Mutating a minibinder against an HNH endonuclease

The target is an HNH endonuclease from Pseudomonadaceae.

Target sequence: MMNLQQAELRAMPRARIADYAPEKLCTRCAEYWPSDREFFYPAGPDRLSSWCKACTNEVRNTKRRAKQ

Starting binder sequence: SPSPEEIMEELLEFVGEEVLPEVLKEARGKSKEEIREIARETLEDLGREELENIARELGNGESAEDLIELMIEIILAEVEEELA

Here is the predicted structure of the unmutated complex.
Amino acid sequence: MMNLQQAELRAMPRARIADYAPEKLCTRCAEYWPSDREFFYPAGPDRLSSWCKACTNEVRNTKRRAKQ
Amino acid sequence: SPSPEEIMEELLEFVGEEVLPEVLKEARGKSKEEIREIARETLEDLGREELENIARELGNGESAEDLIELMIEIILAEVEEELA
């Protein structure tokens, strides 16, 4: 069963325009960030990861700590 | 020497270019756990040596296994977005 957070994410636009710049939705934290390599890792020549860098690194740090 | 951030960019670009397309070929109709298994196999088949090199370059105690586990979850998120 899909939980409420997953349903809310499906309803959110994946991109928007803010302050003359495109923004991309991070599907993990549900926040919009500038759609560029400052805020998202690349996922190919013209493609950005679904998660922002902050979420990616949060999961990295959590997994590393859990193994210590 | 590349910075840790440049190393992470190399990792995610490798996975997105080389691994994700192969996972997507098999992902339709599969459960989340099945997709995780496909992703793990694909990462092992295509990327184990590269991931070991990347873990060594990062130098912060992360293993190739840590990176595989992270990449599995990111691949799952990418697959769910593509098939939505």

All structures and binding outcomes here are computed predictions, with no experiment behind them.

The first trial is L12S, in the binder's first helix, and relative to the starting design it probably binds better. The leucine lies against the target's Y41, and the smaller, polar serine keeps that contact. Farther away, binder E62 now reaches target R64, and binder L70 meets target T56. Removing bulk beside Y41 may let the whole binder settle more closely. The L12S variant becomes the working design, on which further mutations are made.

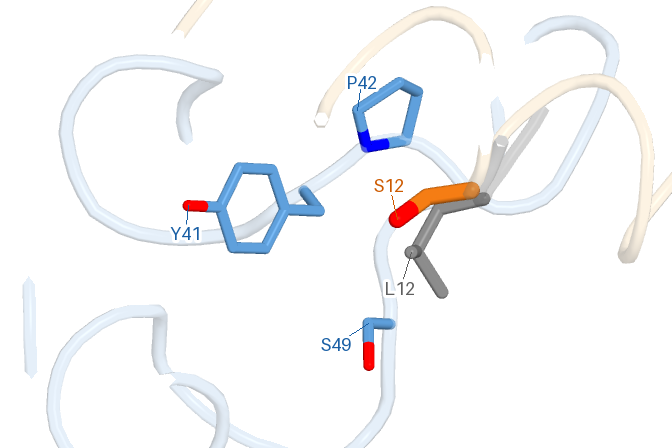
L12S, with the old side chain in gray, the new one in orange, and target residues Y41, P42 and S49 in blue. Only one of the repeated predictions is pictured each time, with dashes for its possible hydrogen bonds; only those that persist from model to model count as bonds in the text.

Relative to the working design, E69D in the third helix makes the predicted interaction neither stronger nor weaker. Glutamate and aspartate both rest against the target's K63, so shortening the side chain while keeping its charge seems to cost nothing. Binder E5 also gains some contact with target K53, to no evident benefit. E69 stays.

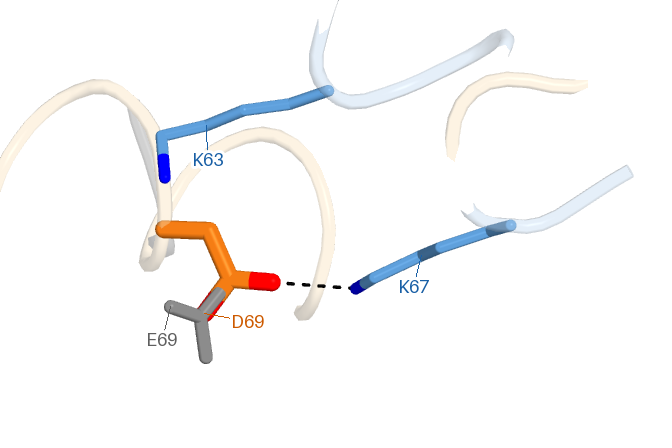
E69D, shown with target residues K63 and K67.

L70F, also in the third helix, yields a binder predicted to be equivalent to the working design. Leucine sits on the target helix bearing T56, V59 and R60. Phenylalanine keeps R60 but exchanges the other two for K63, while binder E73 picks up target V59 and a salt bridge to K63. The gains and losses plausibly cancel, and leucine is retained.

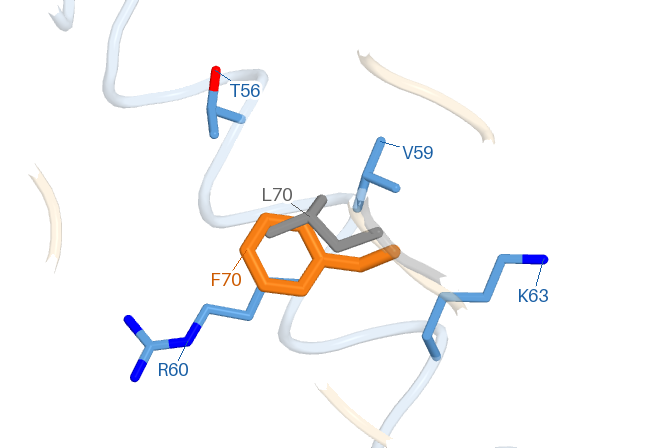
L70F, shown with T56, V59, R60 and K63 of the target.

The takeaway for E82D, near the binder's C terminus, is that predicted binding holds steady. The glutamate forms a salt bridge with target R47, and the shorter aspartate still makes it, perhaps because the arginine is long and flexible enough to adjust. The mutation is not adopted.

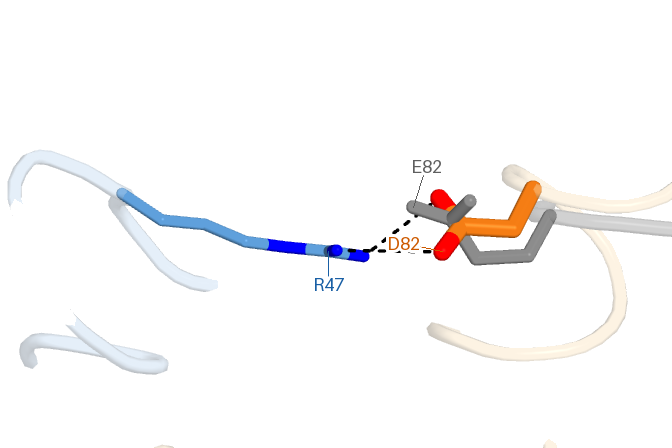
E82D, shown with the target's R47.

Benchmarked against the working design, the E82W variant ranks equally for predicted binding. Tryptophan gives up the salt bridge to target R47 and finds no lasting contact in its place. This suggests that the ion pair contributes little, as is common when charges can be satisfied by water instead. E82 remains.

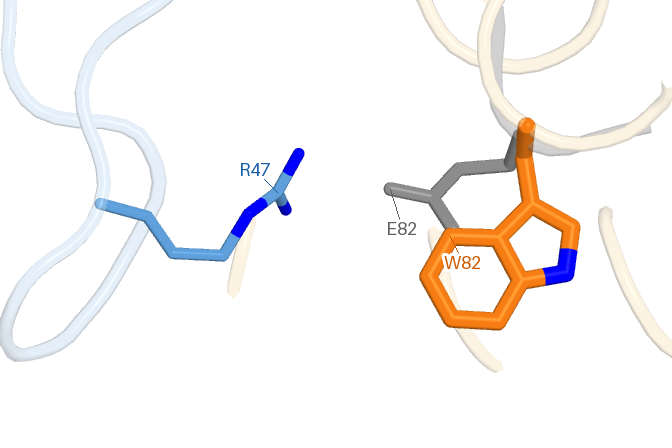
E82W, shown with the target's R47.

With A77Q in the third helix, the binder probably binds about the same as the working design. Alanine lies against the target's W51. Glutamine preserves that contact and adds a hydrogen bond to target T27, and binder E5 gains contact with target K53. The new bond may only repay the cost of taking the amide out of water. Alanine is kept.

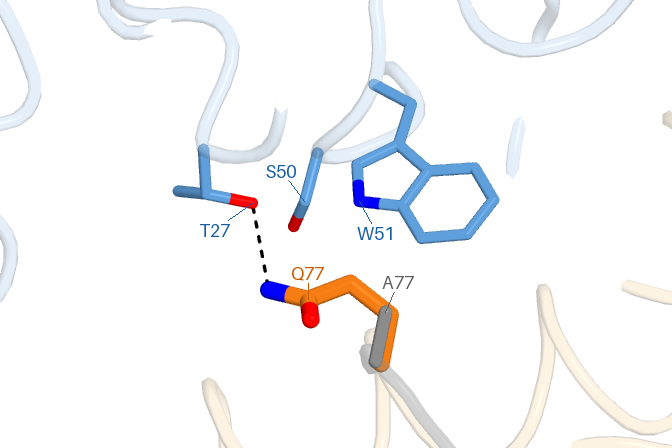
A77Q, shown with target residues T27, S50 and W51.

M8Y, in the first helix, makes the modelled interaction weaker than the working design's. Methionine touches both Y41 and R60 of the target; tyrosine does too, and even adds a hydrogen bond to R60. The contacts therefore do not explain the loss. One possibility is that a flexible methionine fits this space better than a rigid ring does. M8 stays.

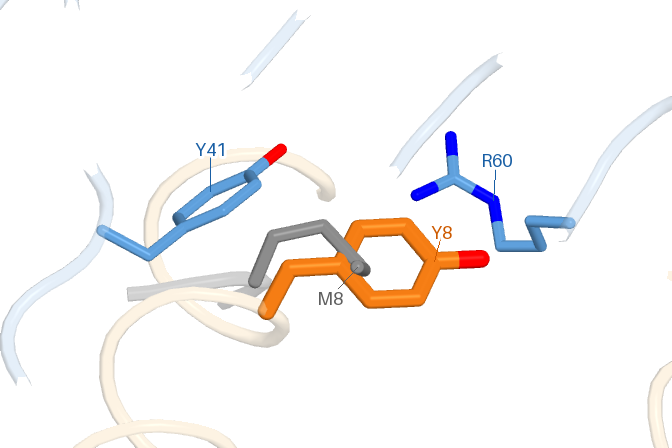
M8Y, shown with Y41 and R60 of the target.

Applied to the working design, E65Q yields a binder of equivalent predicted strength. Neither the acid nor the amide at this third-helix position holds a contact with the target, so the charge removed apparently has no partner to miss it. The mutation is set aside.

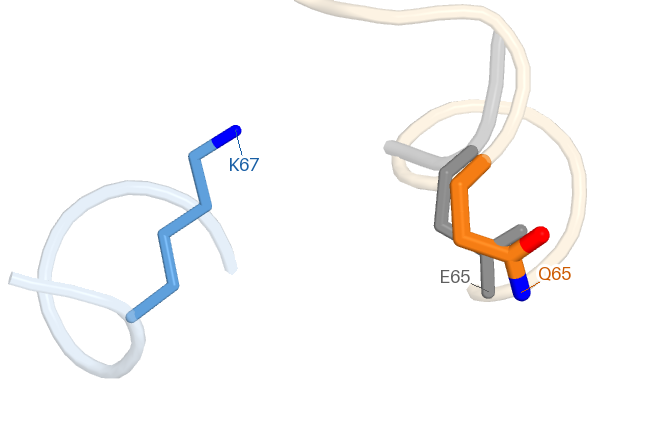
E65Q, shown with the target's K67.

For N53D, in the binder's second helix, the upshot is that computed binding is essentially unchanged. The asparagine has no persistent contact with the target, and neither does the aspartate. Although the target site is rich in arginine and lysine, adding negative charge away from it seems to bring nothing. The binder keeps N53.

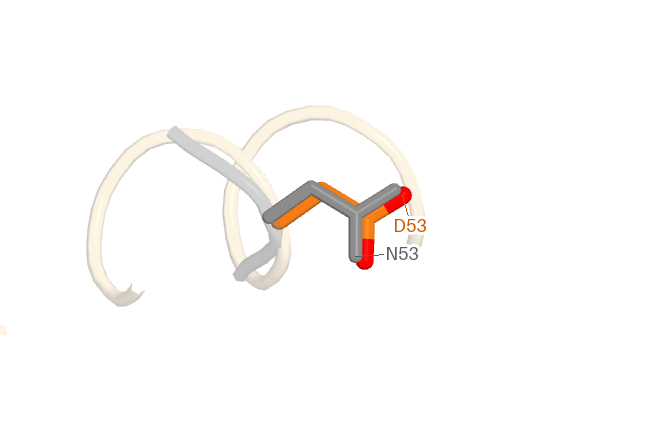
N53D, with no target residue near enough to be drawn.

Set against the working design, the E69Q variant ranks about level for predicted binding. Glutamine leans on target K63 as glutamate does. Together with E69D, this suggests that the position needs neither an exact length nor a negative charge. The working design is unchanged.

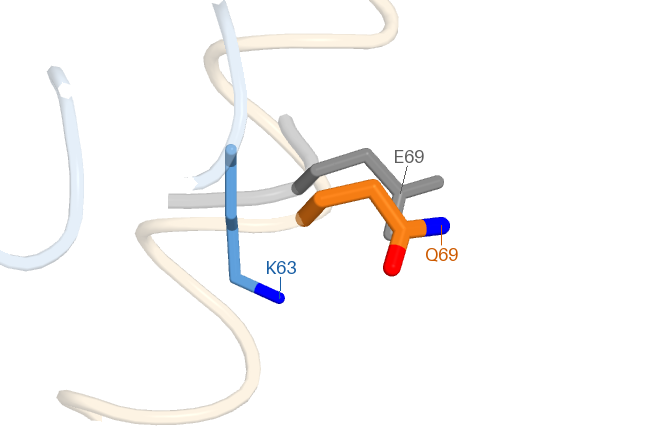
E69Q, shown with the target's K63.

E5V, near the start of the first helix, probably binds about as well as the working design. The glutamate lies against target Y41, hydrogen bonds to it and forms a salt bridge with target K53, whereas valine only grazes those two residues. These polar interactions look valuable in the model, yet their net contribution appears small. E5 is retained.

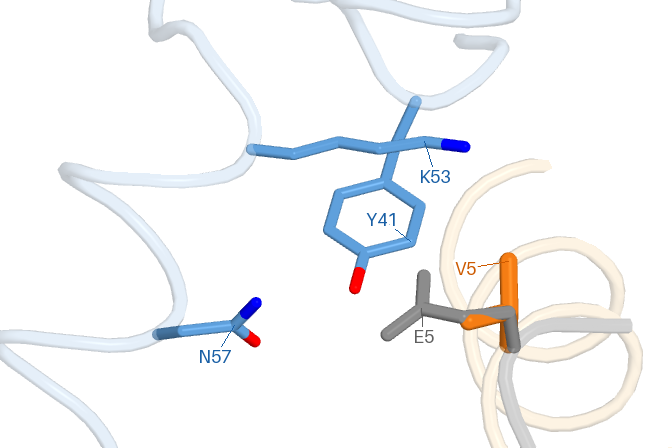
E5V, shown with target residues Y41, K53 and N57.

L70Y leaves the predicted interaction neither stronger nor weaker than in the working design. On the target, tyrosine keeps V59 and R60, loses T56 and gains K63. As with phenylalanine, binder E73 comes to touch target V59 and pair with K63, and here binder E5 also gains contact with target K53. This surface seems to accommodate a ring without rewarding it, and L70 stays.

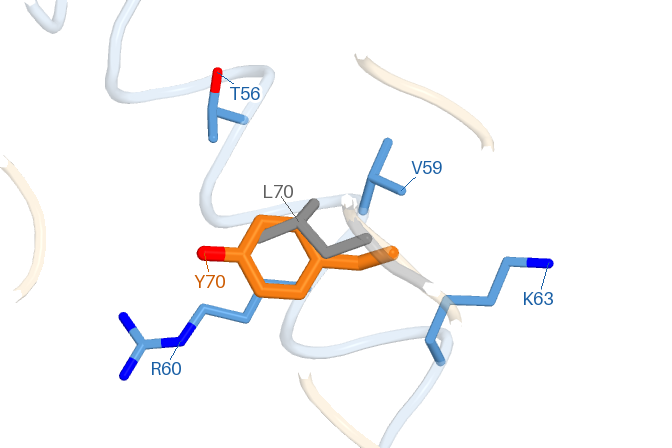
L70Y, shown with T56, V59, R60 and K63 of the target.

E62G, in the loop before the binder's third helix, yields a looser predicted binder than the working design. The glutamate lies against target R60 and R64 and forms a salt bridge with R60. Glycine retains only a glancing contact with R64. Losing an acid beside two arginines is the likely cause, though glycine may also make the loop more mobile, and this trial cannot separate the two effects. E62 is kept.

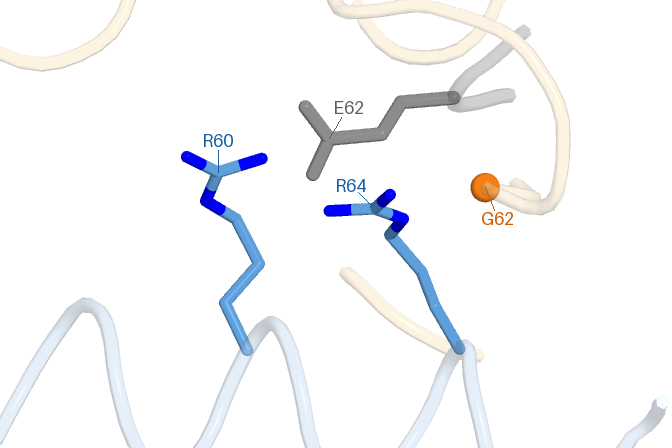
E62G, shown with target residues R60 and R64.

The takeaway for E69K is that predicted binding deteriorates. Where glutamate rests against target K63, lysine hardly makes contact. Since aspartate and neutral glutamine are both tolerated here, the likelier problem is repulsion between two positive side chains, more than loss of the acid. The mutation is dropped.

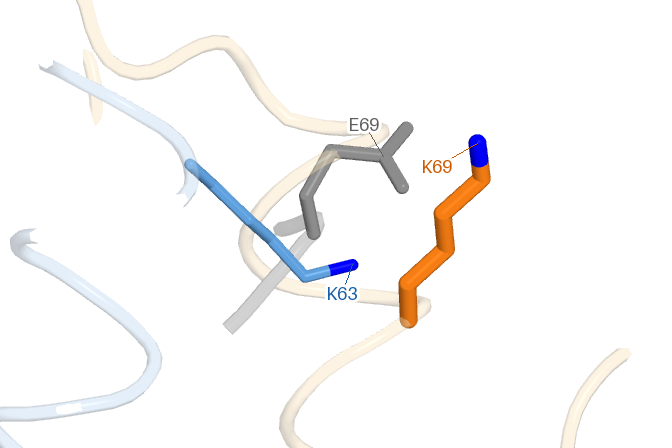
E69K, shown with the target's K63.

Compared with the working design, the A77F variant ranks far lower for predicted binding. Both alanine and phenylalanine contact target W51, so the contacts alone do not account for so large a fall. Size cannot be the whole answer either, because glutamine is tolerated. Perhaps a slender, flexible chain can bend away from the tryptophan, while a broad, rigid ring crowds it. A77 remains.

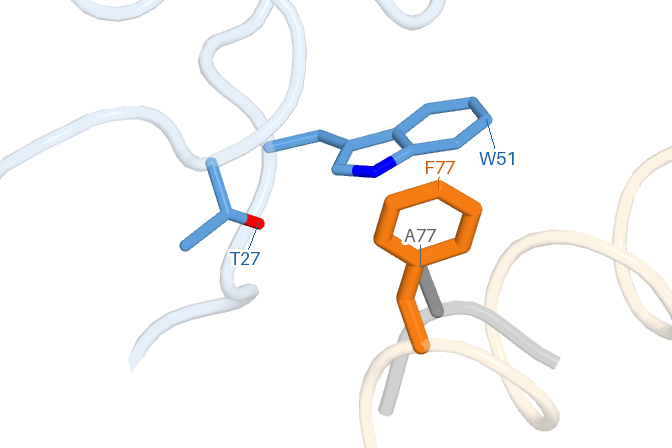
A77F, shown with T27 and W51 of the target.

Relative to the working design, E9K in the first helix probably binds the same. The charge reversal removes a salt bridge to target K53, but lysine still lies along target Y41 and P42. The aliphatic stretch common to both side chains may matter more here than the charge at the tip. The binder keeps E9.

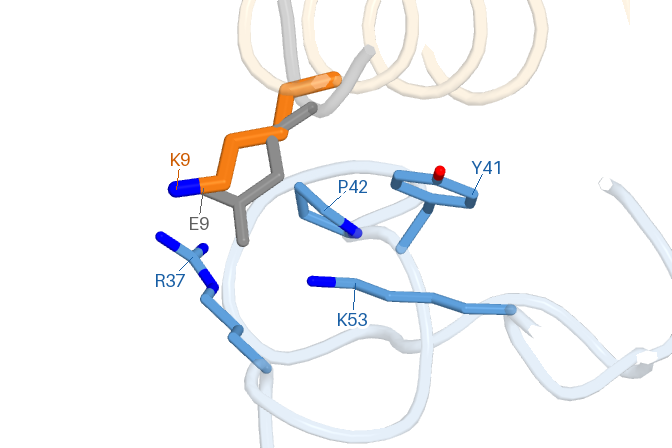
E9K, shown with target residues R37, Y41, P42 and K53.

E17K, farther along the first helix, makes the predicted interaction stronger than the working design's. Glutamate touches G44 and P45 in a target loop, and lysine keeps only G44. Meanwhile binder E13 gives up resting on target P42 and gains a hydrogen bond to the backbone of G44, and binder D66 gains a salt bridge to target K63. The lysine makes no salt bridge to the target itself, so the benefit may be indirect, through a small shift in how the binder sits. E17K is carried forward.

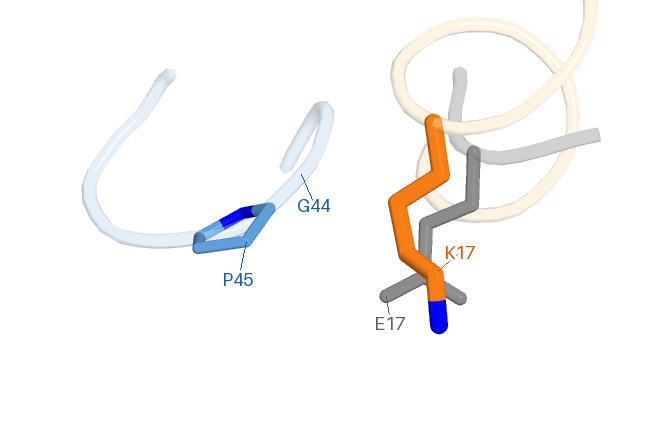
E17K, shown with target residues G44 and P45.

The best design overall carries L12S and E17K. It is predicted to bind far better than the starting design, and its interface is modelled with confidence.

Final binder sequence: SPSPEEIMEELSEFVGKEVLPEVLKEARGKSKEEIREIARETLEDLGREELENIARELGNGESAEDLIELMIEIILAEVEEELA

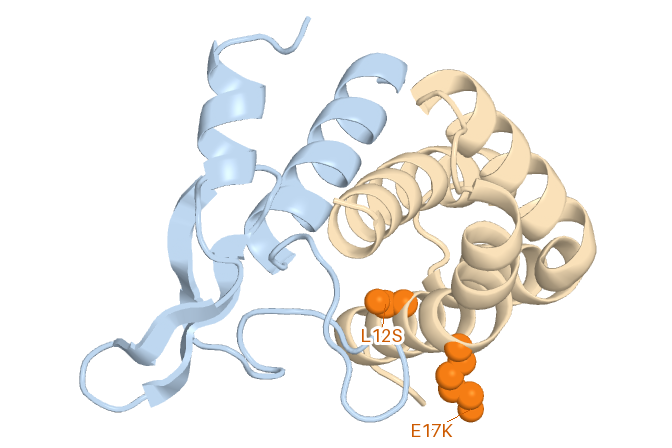
The final complex, with the target in pale blue, the binder in pale orange and the side chains that differ from the start as orange spheres.

The predictions favor a binder that lays its first helix along the target loop around Y41 to G44. Binder E5, M8, E9 and S12 gather around Y41, and in the final model S12 and E13 hydrogen bond to the backbone of that loop. Small, polar serine is preferred to leucine at position 12, flexible methionine to tyrosine at 8, and lysine to glutamate at 17.

Opposite the target's basic helix, the favored design places acids: binder E62 pairs with target R60 and R64, and binder D66, itself never varied, with target K63 and K67. Binder position 70 covers the same helix and accepts leucine or an aromatic side chain. Farther along, binder E73 and I74 meet target W51, while binder E78 and E81 hydrogen bond to target S50 and E81 pairs with target R14, although no trial tests these positions. Nearby, alanine or glutamine suits binder position 77.

The changes to avoid in the binder, on these predictions, are phenylalanine at 77 above all, then tyrosine at 8, glycine at 62 and lysine at 69. The salt bridges from binder positions 5, 9 and 82 can each be given up singly at little predicted cost, and an extra hydrogen bond is no guarantee of a gain. What the models appear to favor is an uncrowded fit at the target's Y41 and W51, with acidic side chains placed to meet its basic helix.